The target was thioredoxin from a flowering plant (Mesangiospermae).

Target sequence: MGANFSMVESESGPSRVVIDFSATWCGPCQFIEPTFKELSSKYTNVDFVKIDVDELEAVAQEFAVEAMPTFIFVKKGKVVDKVVGARKDELQTKIEKHRT

Starting nanobody, numbered sequentially along the chain: QVQLQESGGGLVQAGGSLRLSCAASGTTFSIHIMGWYRQAPGKERELVAGILSRSLLLYADSVKSRFTISRDNAKNTVYLQMNSLKPEDTAVYYCAAALASFGSPAYWGQGTQVTVSS

Modelled complex:
């Protein structure tokens, strides 16, 4: 049973966050990385965060990450969606869905 | 290559406050994520609070509203303000940091003891 966490919106940043849970040994993660970087430049009102699951394993466990890559969408401090796998179109579609 | 040094631990009575500091040195301009973990005797280490991005902070439910994590980039220091302390908060507190360079190891401090007496 994992611990429950509260996400708190910082006063100084965007209220929308996309968290990329990834690993260096993960081929699909490497495949989608250029797309993730491109999207982060395009959607400047969204904060893009990349977490290495091997280095920050406890954080990945708290978000119940079971496969890589997993993208967690946070809006106003709440998880509102996720994408599992290197699904470029789904990633962009969900960023558009949640960016406003 | 990054060194983290915690300070501010000690003995405090229940209801009291402590402020933990974690000073980073070495090549620090690329520190991306910082956080605080704790480990009580006989228990697994648990995440207490984290700064995941400039817009997103994360708190364990057990410490929410009592603890506040903050960061001073000019001093390369992260803080944990701990208010309304309870005996259950007794643990060794560790600072952790991850660099912006993906694939770099996470760095950990040596830990600082916090003891809350009833």
């Amino acid at each position: 049973m994992g611990a429950n966490f509260s996400m708190v919106e910082s006063e100084s940043g965007p209220s929308r966050v996309v968290i990329d849970f990834s690993a260096t040994w993960c081929g699909p993660c490497q495949f989608i990385e250029p797309t993730f970087k491109e999207l982060s430049s395009k959607y400047t009102n969204v904060d893009f965060v990349k977490i290495d699951v091997d280095e920050l394993e406890a954080v990945a466990q708290e978000f119940a990450v079971e496969a890589m890559p997993t993208f967690i969408f946070v809006k106003k401090g709440k998880v509102v969606d996720k994408v599992v796998g290197a699904r470029k179109d789904e990633l962009q579609t969900k960023i558009e869905k949640h960016r406003t | 290559q990054v060194q983290l040094q915690e300070s501010g631990g000690g003995l405090v009575q229940a209801g009291g406050s402590l402020r933990l500091s974690c000073a980073a040195s070495g090549t620090t301009f690329s520190i991306h994520i910082m956080g605080w973990y704790r480990q009580a005797p006989g228990k697994e280490r648990e995440l207490v609070a984290g700064i995941l991005s400039r817009s997103l902070l994360l708190y364990a439910d057990s410490v929410k509203s009592r603890f506040t994590i903050s960061r001073d980039n000019a001093k390369n220091t992260v803080y944990l303000q701990m208010n309304s302390l309870k005996p259950e908060d007794t643990a060794v507190y560790y600072c952790a940091a991850a660099l912006a360079s993906f694939g770099s190891p996470a760095y950990w401090g040596q830990g600082t003891q916090v003891t809350v007496s009833s």

All structures and effects on binding described here were computed by a model rather than measured.

The first variant, L52Y+S55D+Y59N+F102V, sharply decreased predicted affinity. In the starting binder, Ser55 and Tyr59 formed backbone hydrogen bonds with target Ser10 and Ser6, while Leu52 lay against target Phe63. Ser55 also hydrogen-bonded to target Asp47, so an aspartate there may have been repelled. The variant could not be placed reliably, however, and no single swap could be blamed.

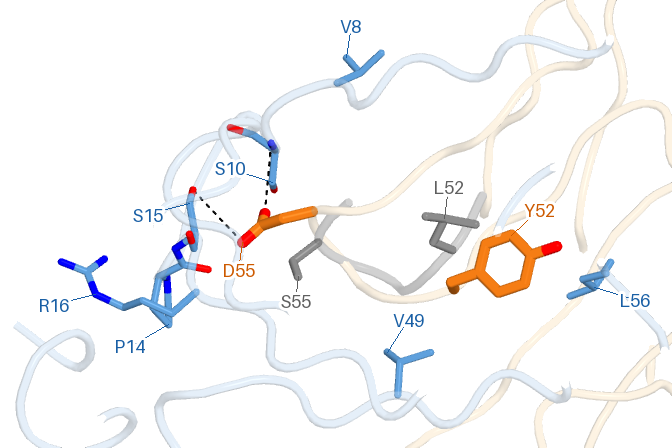
S55D and L52Y near target Ser10, Pro14 and Val49, with old side chains in gray, new ones in orange and target residues in blue. Only one of the repeated predictions is pictured each time, with dashes for its possible hydrogen bonds; the discussion ignores those that don't recur across predictions.

With H32Q+S53Y+L56T+F102N, the modelled interaction became much weaker. Binder Leu56 had nestled among target Met7, Val17 and Val74, and binder Ser53 had hydrogen-bonded to target Asp47. A polar threonine plausibly suited that greasy patch poorly, and tyrosine may have crowded position 53, but no dependable structure emerged to check either idea.

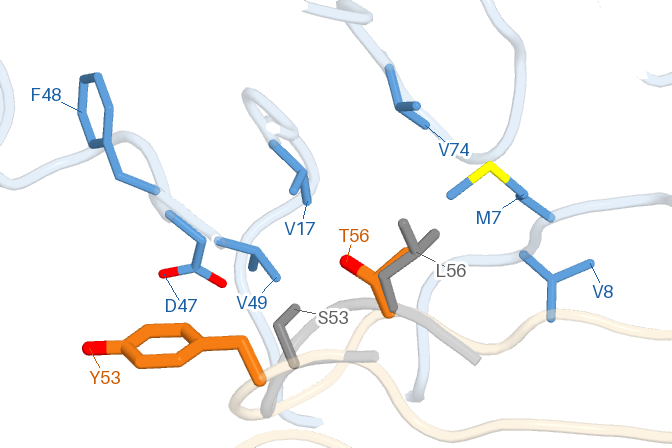
L56T and S53Y beside target Met7, Val17, Asp47 and Val74.

The single swap L56P greatly impaired predicted binding. Binder Leu56 sat between Ser55 and Leu57, whose backbones paired with target Ser10 and Val8. Proline restricts the backbone and lacks leucine's reach, so it could have disturbed both that pairing and the hydrophobic contact. Its own placement was uncertain.

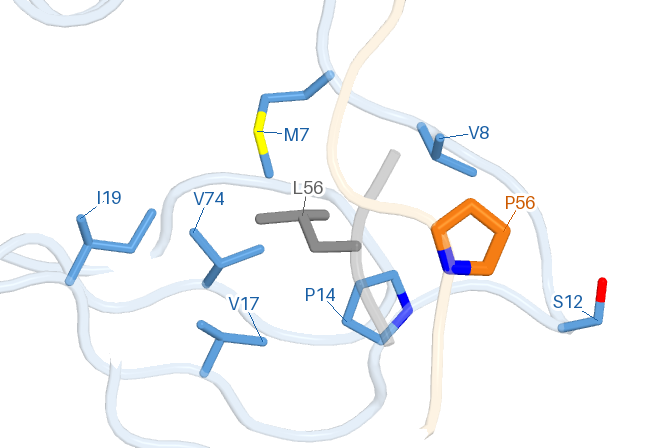
L56P among target Met7, Val17 and Val74.

S104D left predicted affinity essentially unchanged. Ser104, in the binder's CDR3 loop, had only grazed target Glu55, and the aspartate found no lasting partner, suggesting that neither side chain contributed much. The starting design remained the parent sequence, the best so far and the basis for the next variant.

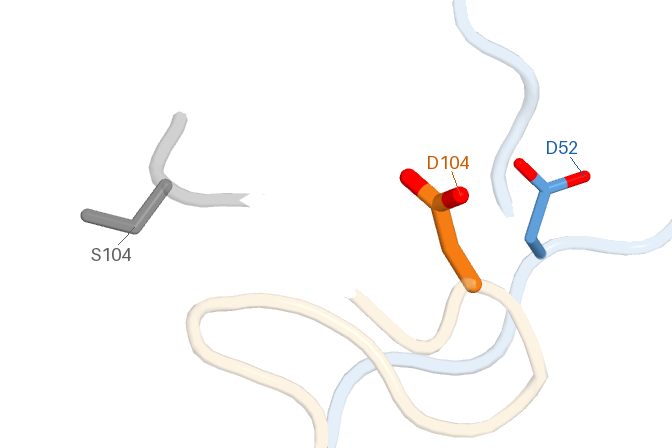
S104D near target Asp52, with the old binder overlaid on the new pose.

L56A+L57E+L58I+Y59F weakened the modelled interaction. These swaps rewrote the stretch of CDR2 that ran along the target strand containing Ser6 and Val8, where binder Leu58 had also contacted target Phe5, Met7 and Phe63. Reduced hydrophobic contact was a plausible cause, although the new arrangement was too uncertain to inspect.

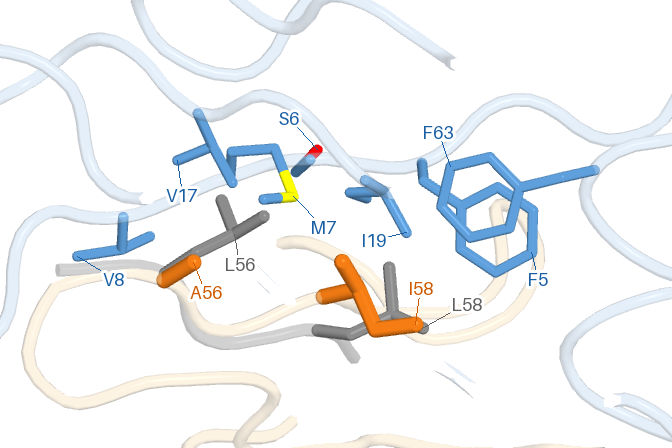
L56A and L58I near target Phe5, Met7, Val17 and Phe63.

For S53D+R54Y+Y59F+F102L, predicted affinity fell steeply. Binder Ser53 had hydrogen-bonded to target Asp47, and the backbone of binder Arg54 to target Ser10. Adding a negative charge while removing a positive one near that target aspartate may have been unfavorable, but no reliable complex was obtained.

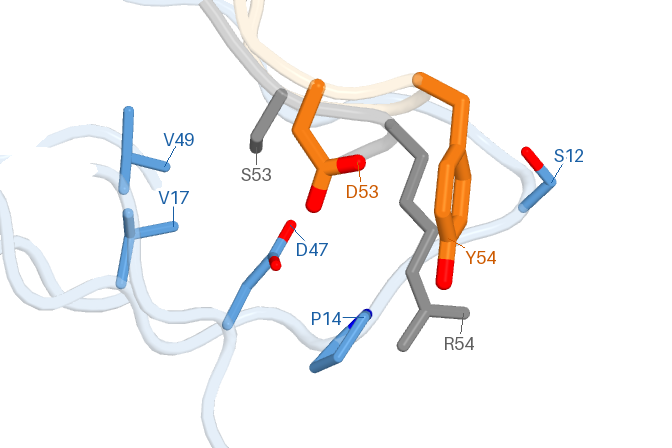
R54Y and S53D near target Pro14 and Asp47, with the variant overlaid on the earlier pose.

L52F+G103T impaired predicted binding. Binder residue 52 traded its contact with target Phe63 for target Ile51 and Leu56, while binder Thr103 merely brushed target Asp52. Binder Ser53 and Ser55 gained some contact, but Ile33 lost target Leu56 and Phe102 lost target Ser22 and Ala23. The aromatic ring may have competed with binder Ile33 for the same surface, though its effect was not isolated.

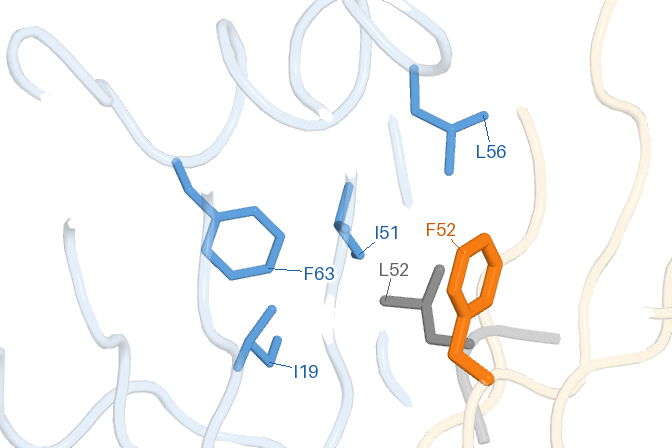
L52F among target Ile19, Ile51, Leu56 and Phe63.

The variant S53N+Y59T+A98Y+F102W decreased predicted affinity. Binder Asn53 retained a hydrogen bond to target Asp47, and Thr59 kept the backbone bond to target Ser6 but lost contact with Val8. Binder residue 98 shifted from target Leu56 to Glu55. Whereas binder Phe102 had rested on target Ser22, Ala23, Thr24, Lys50 and Asp52, the tryptophan only skimmed target Lys37. Any of these changes could have contributed.

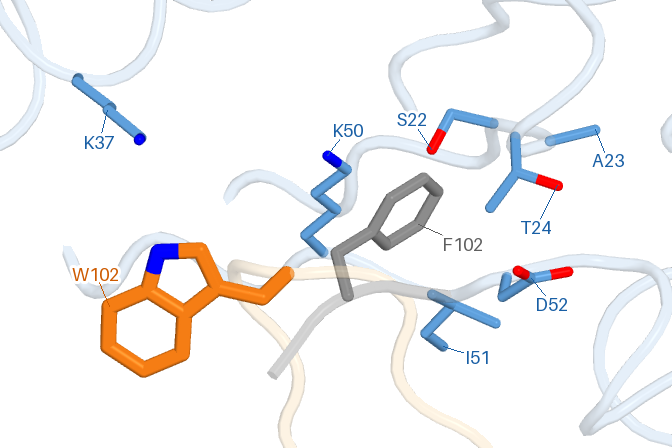
F102W with target Ser22, Thr24, Lys37, Lys50 and Asp52.

On its own, L56I made the modelled interaction weaker. The binder leucine's fit against target Met7, Val17 and Val74 gave way to an uncertain placement. Isoleucine is equally large and similarly hydrophobic but branches closer to the backbone, which suggested that shape mattered at this site.

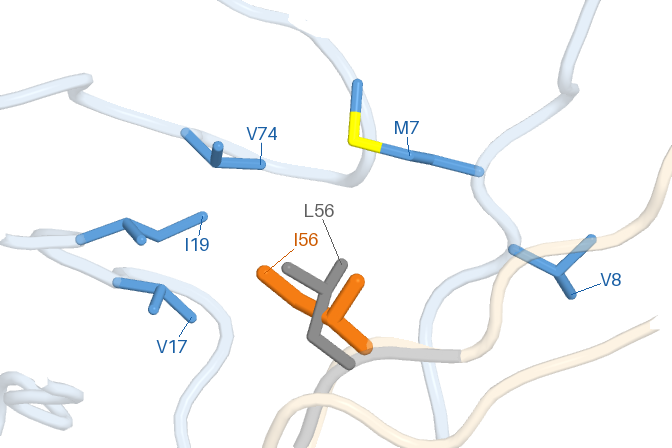
L56I beside target Met7, Val17 and Val74.

On its own, L52I made the modelled interaction stronger. Binder Leu52 had touched target Phe63, whereas the isoleucine met target Val59 in the same helical region. Its earlier branching perhaps fitted this nonpolar surface better, although the exchange of partners did not by itself explain the gain. L52I entered the parent sequence.

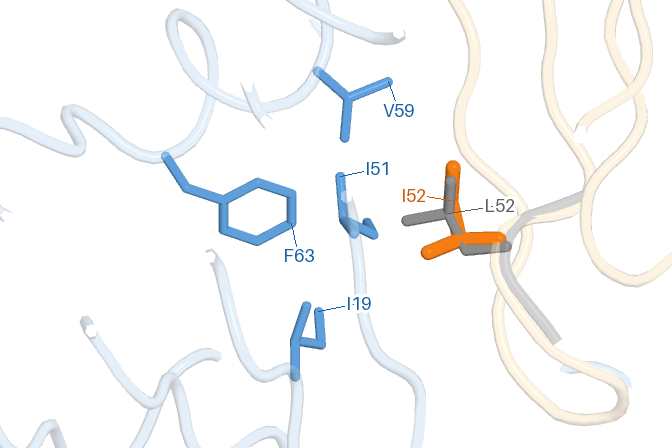
L52I among target Ile19, Ile51, Val59 and Phe63.

Against this new parent, L56F+Y59M greatly decreased predicted affinity. Binder Leu56 had contacted target Met7 and Val74, and binder Tyr59 had leaned on target Val8. Phenylalanine may have been too bulky for the first site, but without a trustworthy structure or separate swaps, the cause remained open.

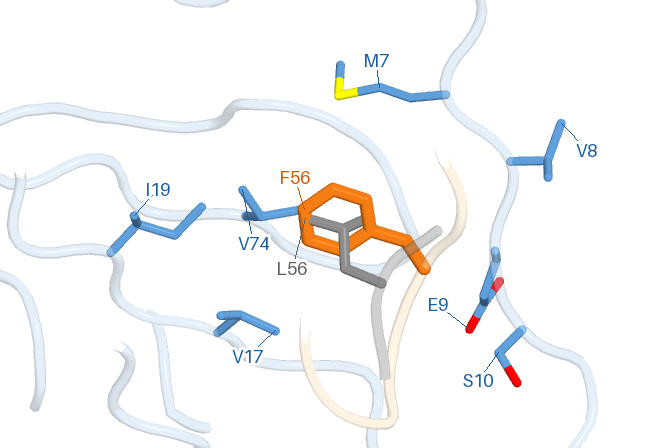
L56F near target Met7, Val17 and Val74.

Y59Q severely impaired predicted binding. Binder Tyr59 had combined a backbone bond to target Ser6 with contact on target Val8, and the variant had no well-defined binding position. Glutamine can form the same backbone bond, so its flexible, polar side chain may have supported the pairing less well.

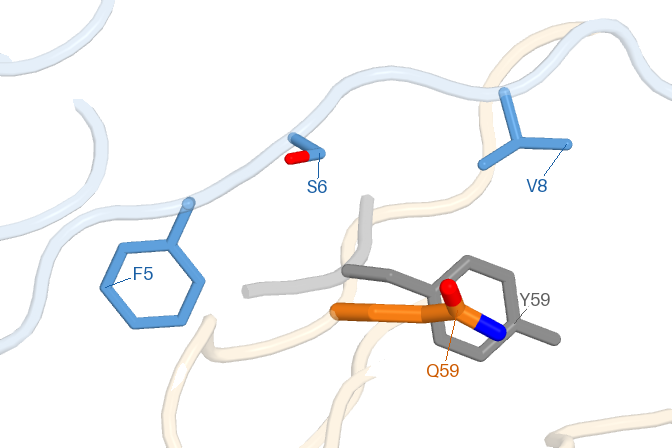
Y59Q alongside target Phe5, Ser6 and Val8.

With I33V+S53G+S104G+P105K, predicted affinity increased. Binder Val33 kept target Ile51 and Leu56 but released Val49, while binder Ile52 gained contact with target Val49 and Ile19, and binder Leu57 with target Ser10. Smaller residues at 33 and 53 may have let Ile52 settle in. Binder Gly104 and Lys105 made only glancing contact.

The gain came even though binder positions 53 and 55 lost their hydrogen bonds to target Asp47, and Phe102 left target Ser22 and Ala23. All four swaps were carried into the parent sequence, their separate contributions unknown.

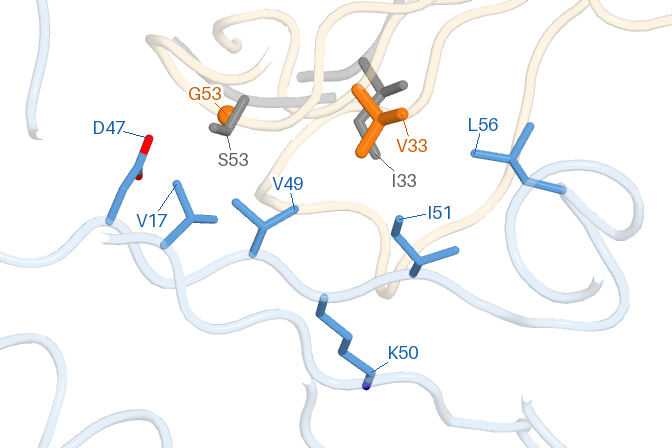
I33V and S53G near target Asp47, Val49, Ile51 and Leu56.

I52W+L58P+G104W+A106V left the modelled interaction far weaker. Binder Ile52 had been surrounded by target Ile19, Val49, Ile51 and Phe63, probably leaving little room for tryptophan. Proline replaced binder Leu58, which had touched target Met7, and could have distorted the paired stretch of CDR2. Both explanations were tentative because the variant could not be positioned reliably.

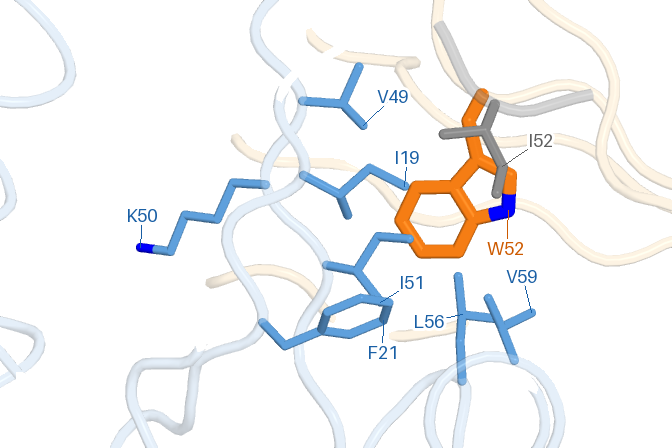
I52W among target Ile19, Val49 and Ile51, with the variant overlaid on the earlier pose.

A96L+A106N caused a large decrease in predicted affinity. Binder Leu96 reached target Leu56, where the alanine had made no consistent contact. Binder Asn106, like Ala106 before it, touched target Glu55 and Leu56 and hydrogen-bonded with Glu55. The contacts did not explain the loss, and they showed that an added contact need not be a benefit.

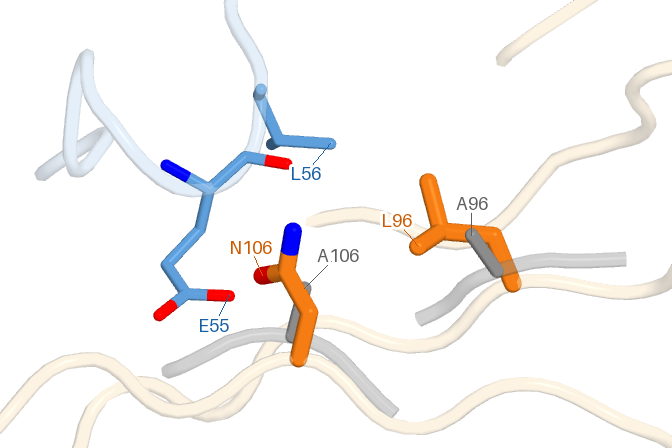
A106N and A96L beside target Glu55 and Leu56.

S101D+F102W improved predicted binding. In the parent sequence, binder Phe102 no longer had a stable partner. The tryptophan lay against target Phe36, Lys37, Ser40 and Lys50, and its backbone hydrogen-bonded to Lys50. Binder residue 101 made no lasting contact before or after, and binder Asp61 lost its contact with target Phe5.

A broad indole ring suits both an aromatic neighbor and the hydrocarbon stems of lysines, making Trp102 a plausible contributor. Yet it was never tested alone, and it had hardly engaged in the earlier variant that carried it, so its surroundings probably mattered. Both swaps joined the parent sequence.

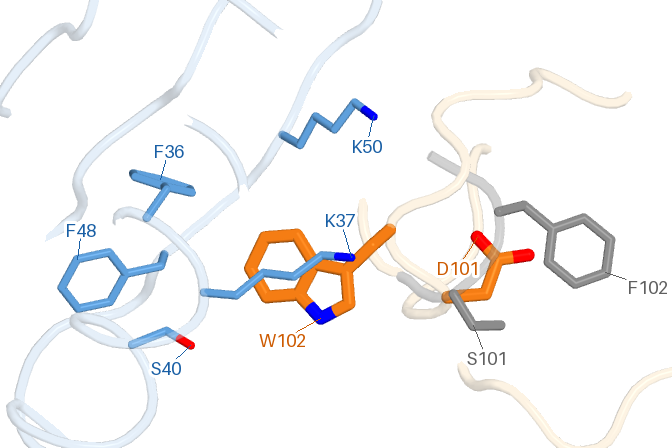
F102W and S101D near target Phe36, Lys37, Ser40 and Lys50, with the old binder overlaid on the new pose.

After H32L+I52L+G53M+L58H, the modelled interaction was much weaker. Binder His32 had hydrogen-bonded to the backbone of target Phe48, which a leucine side chain cannot do, and binder Leu58 had occupied a nonpolar patch of target Met1, Met7 and Phe63 that histidine might suit poorly. The variant also reversed L52I and added bulk at 53. Its structure was too uncertain to distinguish these possibilities.

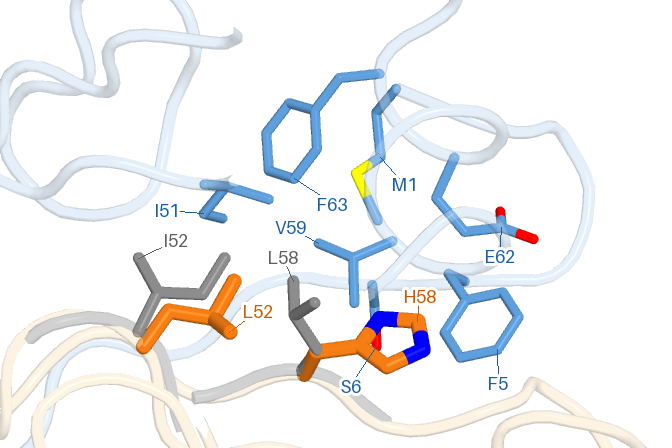
I52L and L58H near target Met1, Ile51 and Phe63, with the variant overlaid on the earlier pose.

Y59V had no appreciable effect on predicted affinity. Binder Val59 preserved the backbone bond to target Ser6 but lost contact with Val8. Nearby, binder Asp61 gained contact with target Phe5 and a hydrogen bond to the Ser6 backbone, while binder Lys64 no longer rested on that serine. The ring thus seemed dispensable in this parent, perhaps because valine favors an extended backbone more than glutamine does. The parent sequence kept Tyr59.

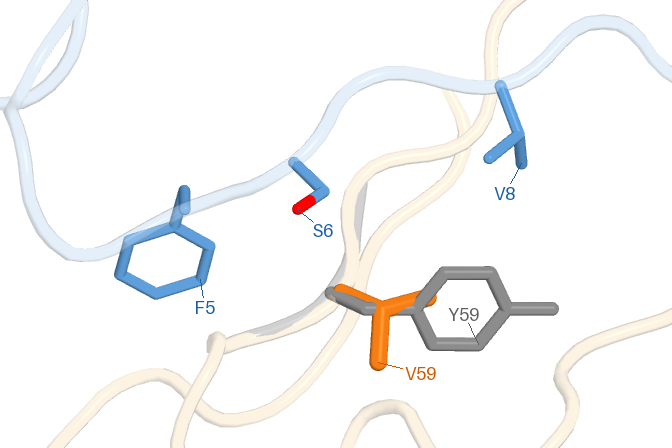
Y59V alongside target Phe5, Ser6 and Val8.

L56H strongly impaired predicted binding. The binder histidine kept leucine's partners, target Met7 and Val74, added target Ser15 and Val17, and hydrogen-bonded to the backbone of target Gly77. Meanwhile, binder Ile52 lost contact with target Ile51, and binder Leu57 no longer lay against target Val8. Burying a polar ring and disturbing nearby packing probably cost more than the new bond returned.

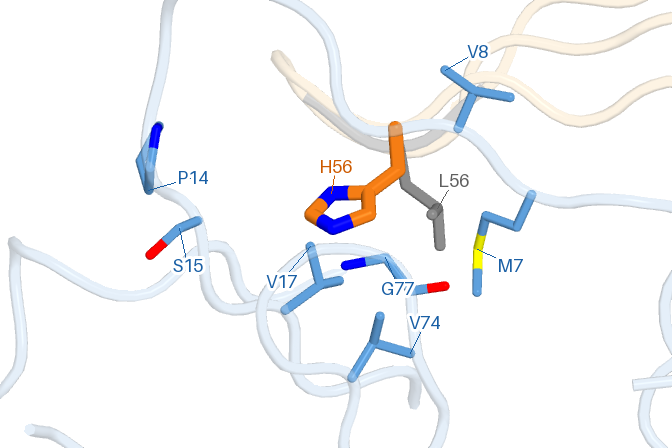
L56H among target Met7, Ser15, Val17, Val74 and Gly77.

The best design overall carried I33V+L52I+S53G+S101D+F102W+S104G+P105K, and its predicted affinity was far higher than that of the starting nanobody.

Final sequence: QVQLQESGGGLVQAGGSLRLSCAASGTTFSIHVMGWYRQAPGKERELVAGIIGRSLLLYADSVKSRFTISRDNAKNTVYLQMNSLKPEDTAVYYCAAALADWGGKAYWGQGTQVTVSS

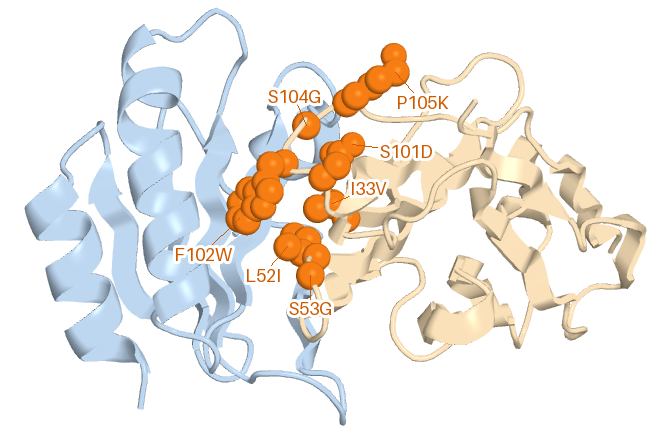
The final complex, with the target in pale blue, the binder in pale orange and side chains that differ from the start as orange spheres.

The predictions favored a binder that paired its backbone with the target's N-terminal segment, with binder Ser55, Leu57, Tyr59 and Asp61 bonded to target Ser10, Val8, Ser6 and Asn4, respectively. Within this stretch, leucine was preferred at binder position 56, against target Met7 and Val74, and every variant replacing it fared worse. Binder Leu58 covered target Met1, Met7 and Phe63, though it was never changed alone. Position 59 accepted tyrosine or valine.

Around the target's Val49 and Ile51, the predictions favored compact side chains: isoleucine at binder position 52, accompanied by Val33 and Gly53, with His32 bonding to the backbone of target Phe48. In CDR3, they favored Trp102, introduced with Asp101, against target Phe36, Lys37, Ser40 and Lys50, and retained the small Ala106 beside target Glu55 and Leu56.

The clearest things to avoid in the binder were proline, histidine or isoleucine at 56 and glutamine at 59. Combined swaps also argued, less directly, against aromatic rings at 52, acidic residues near target Asp47, and enlarging positions 96 and 106 together.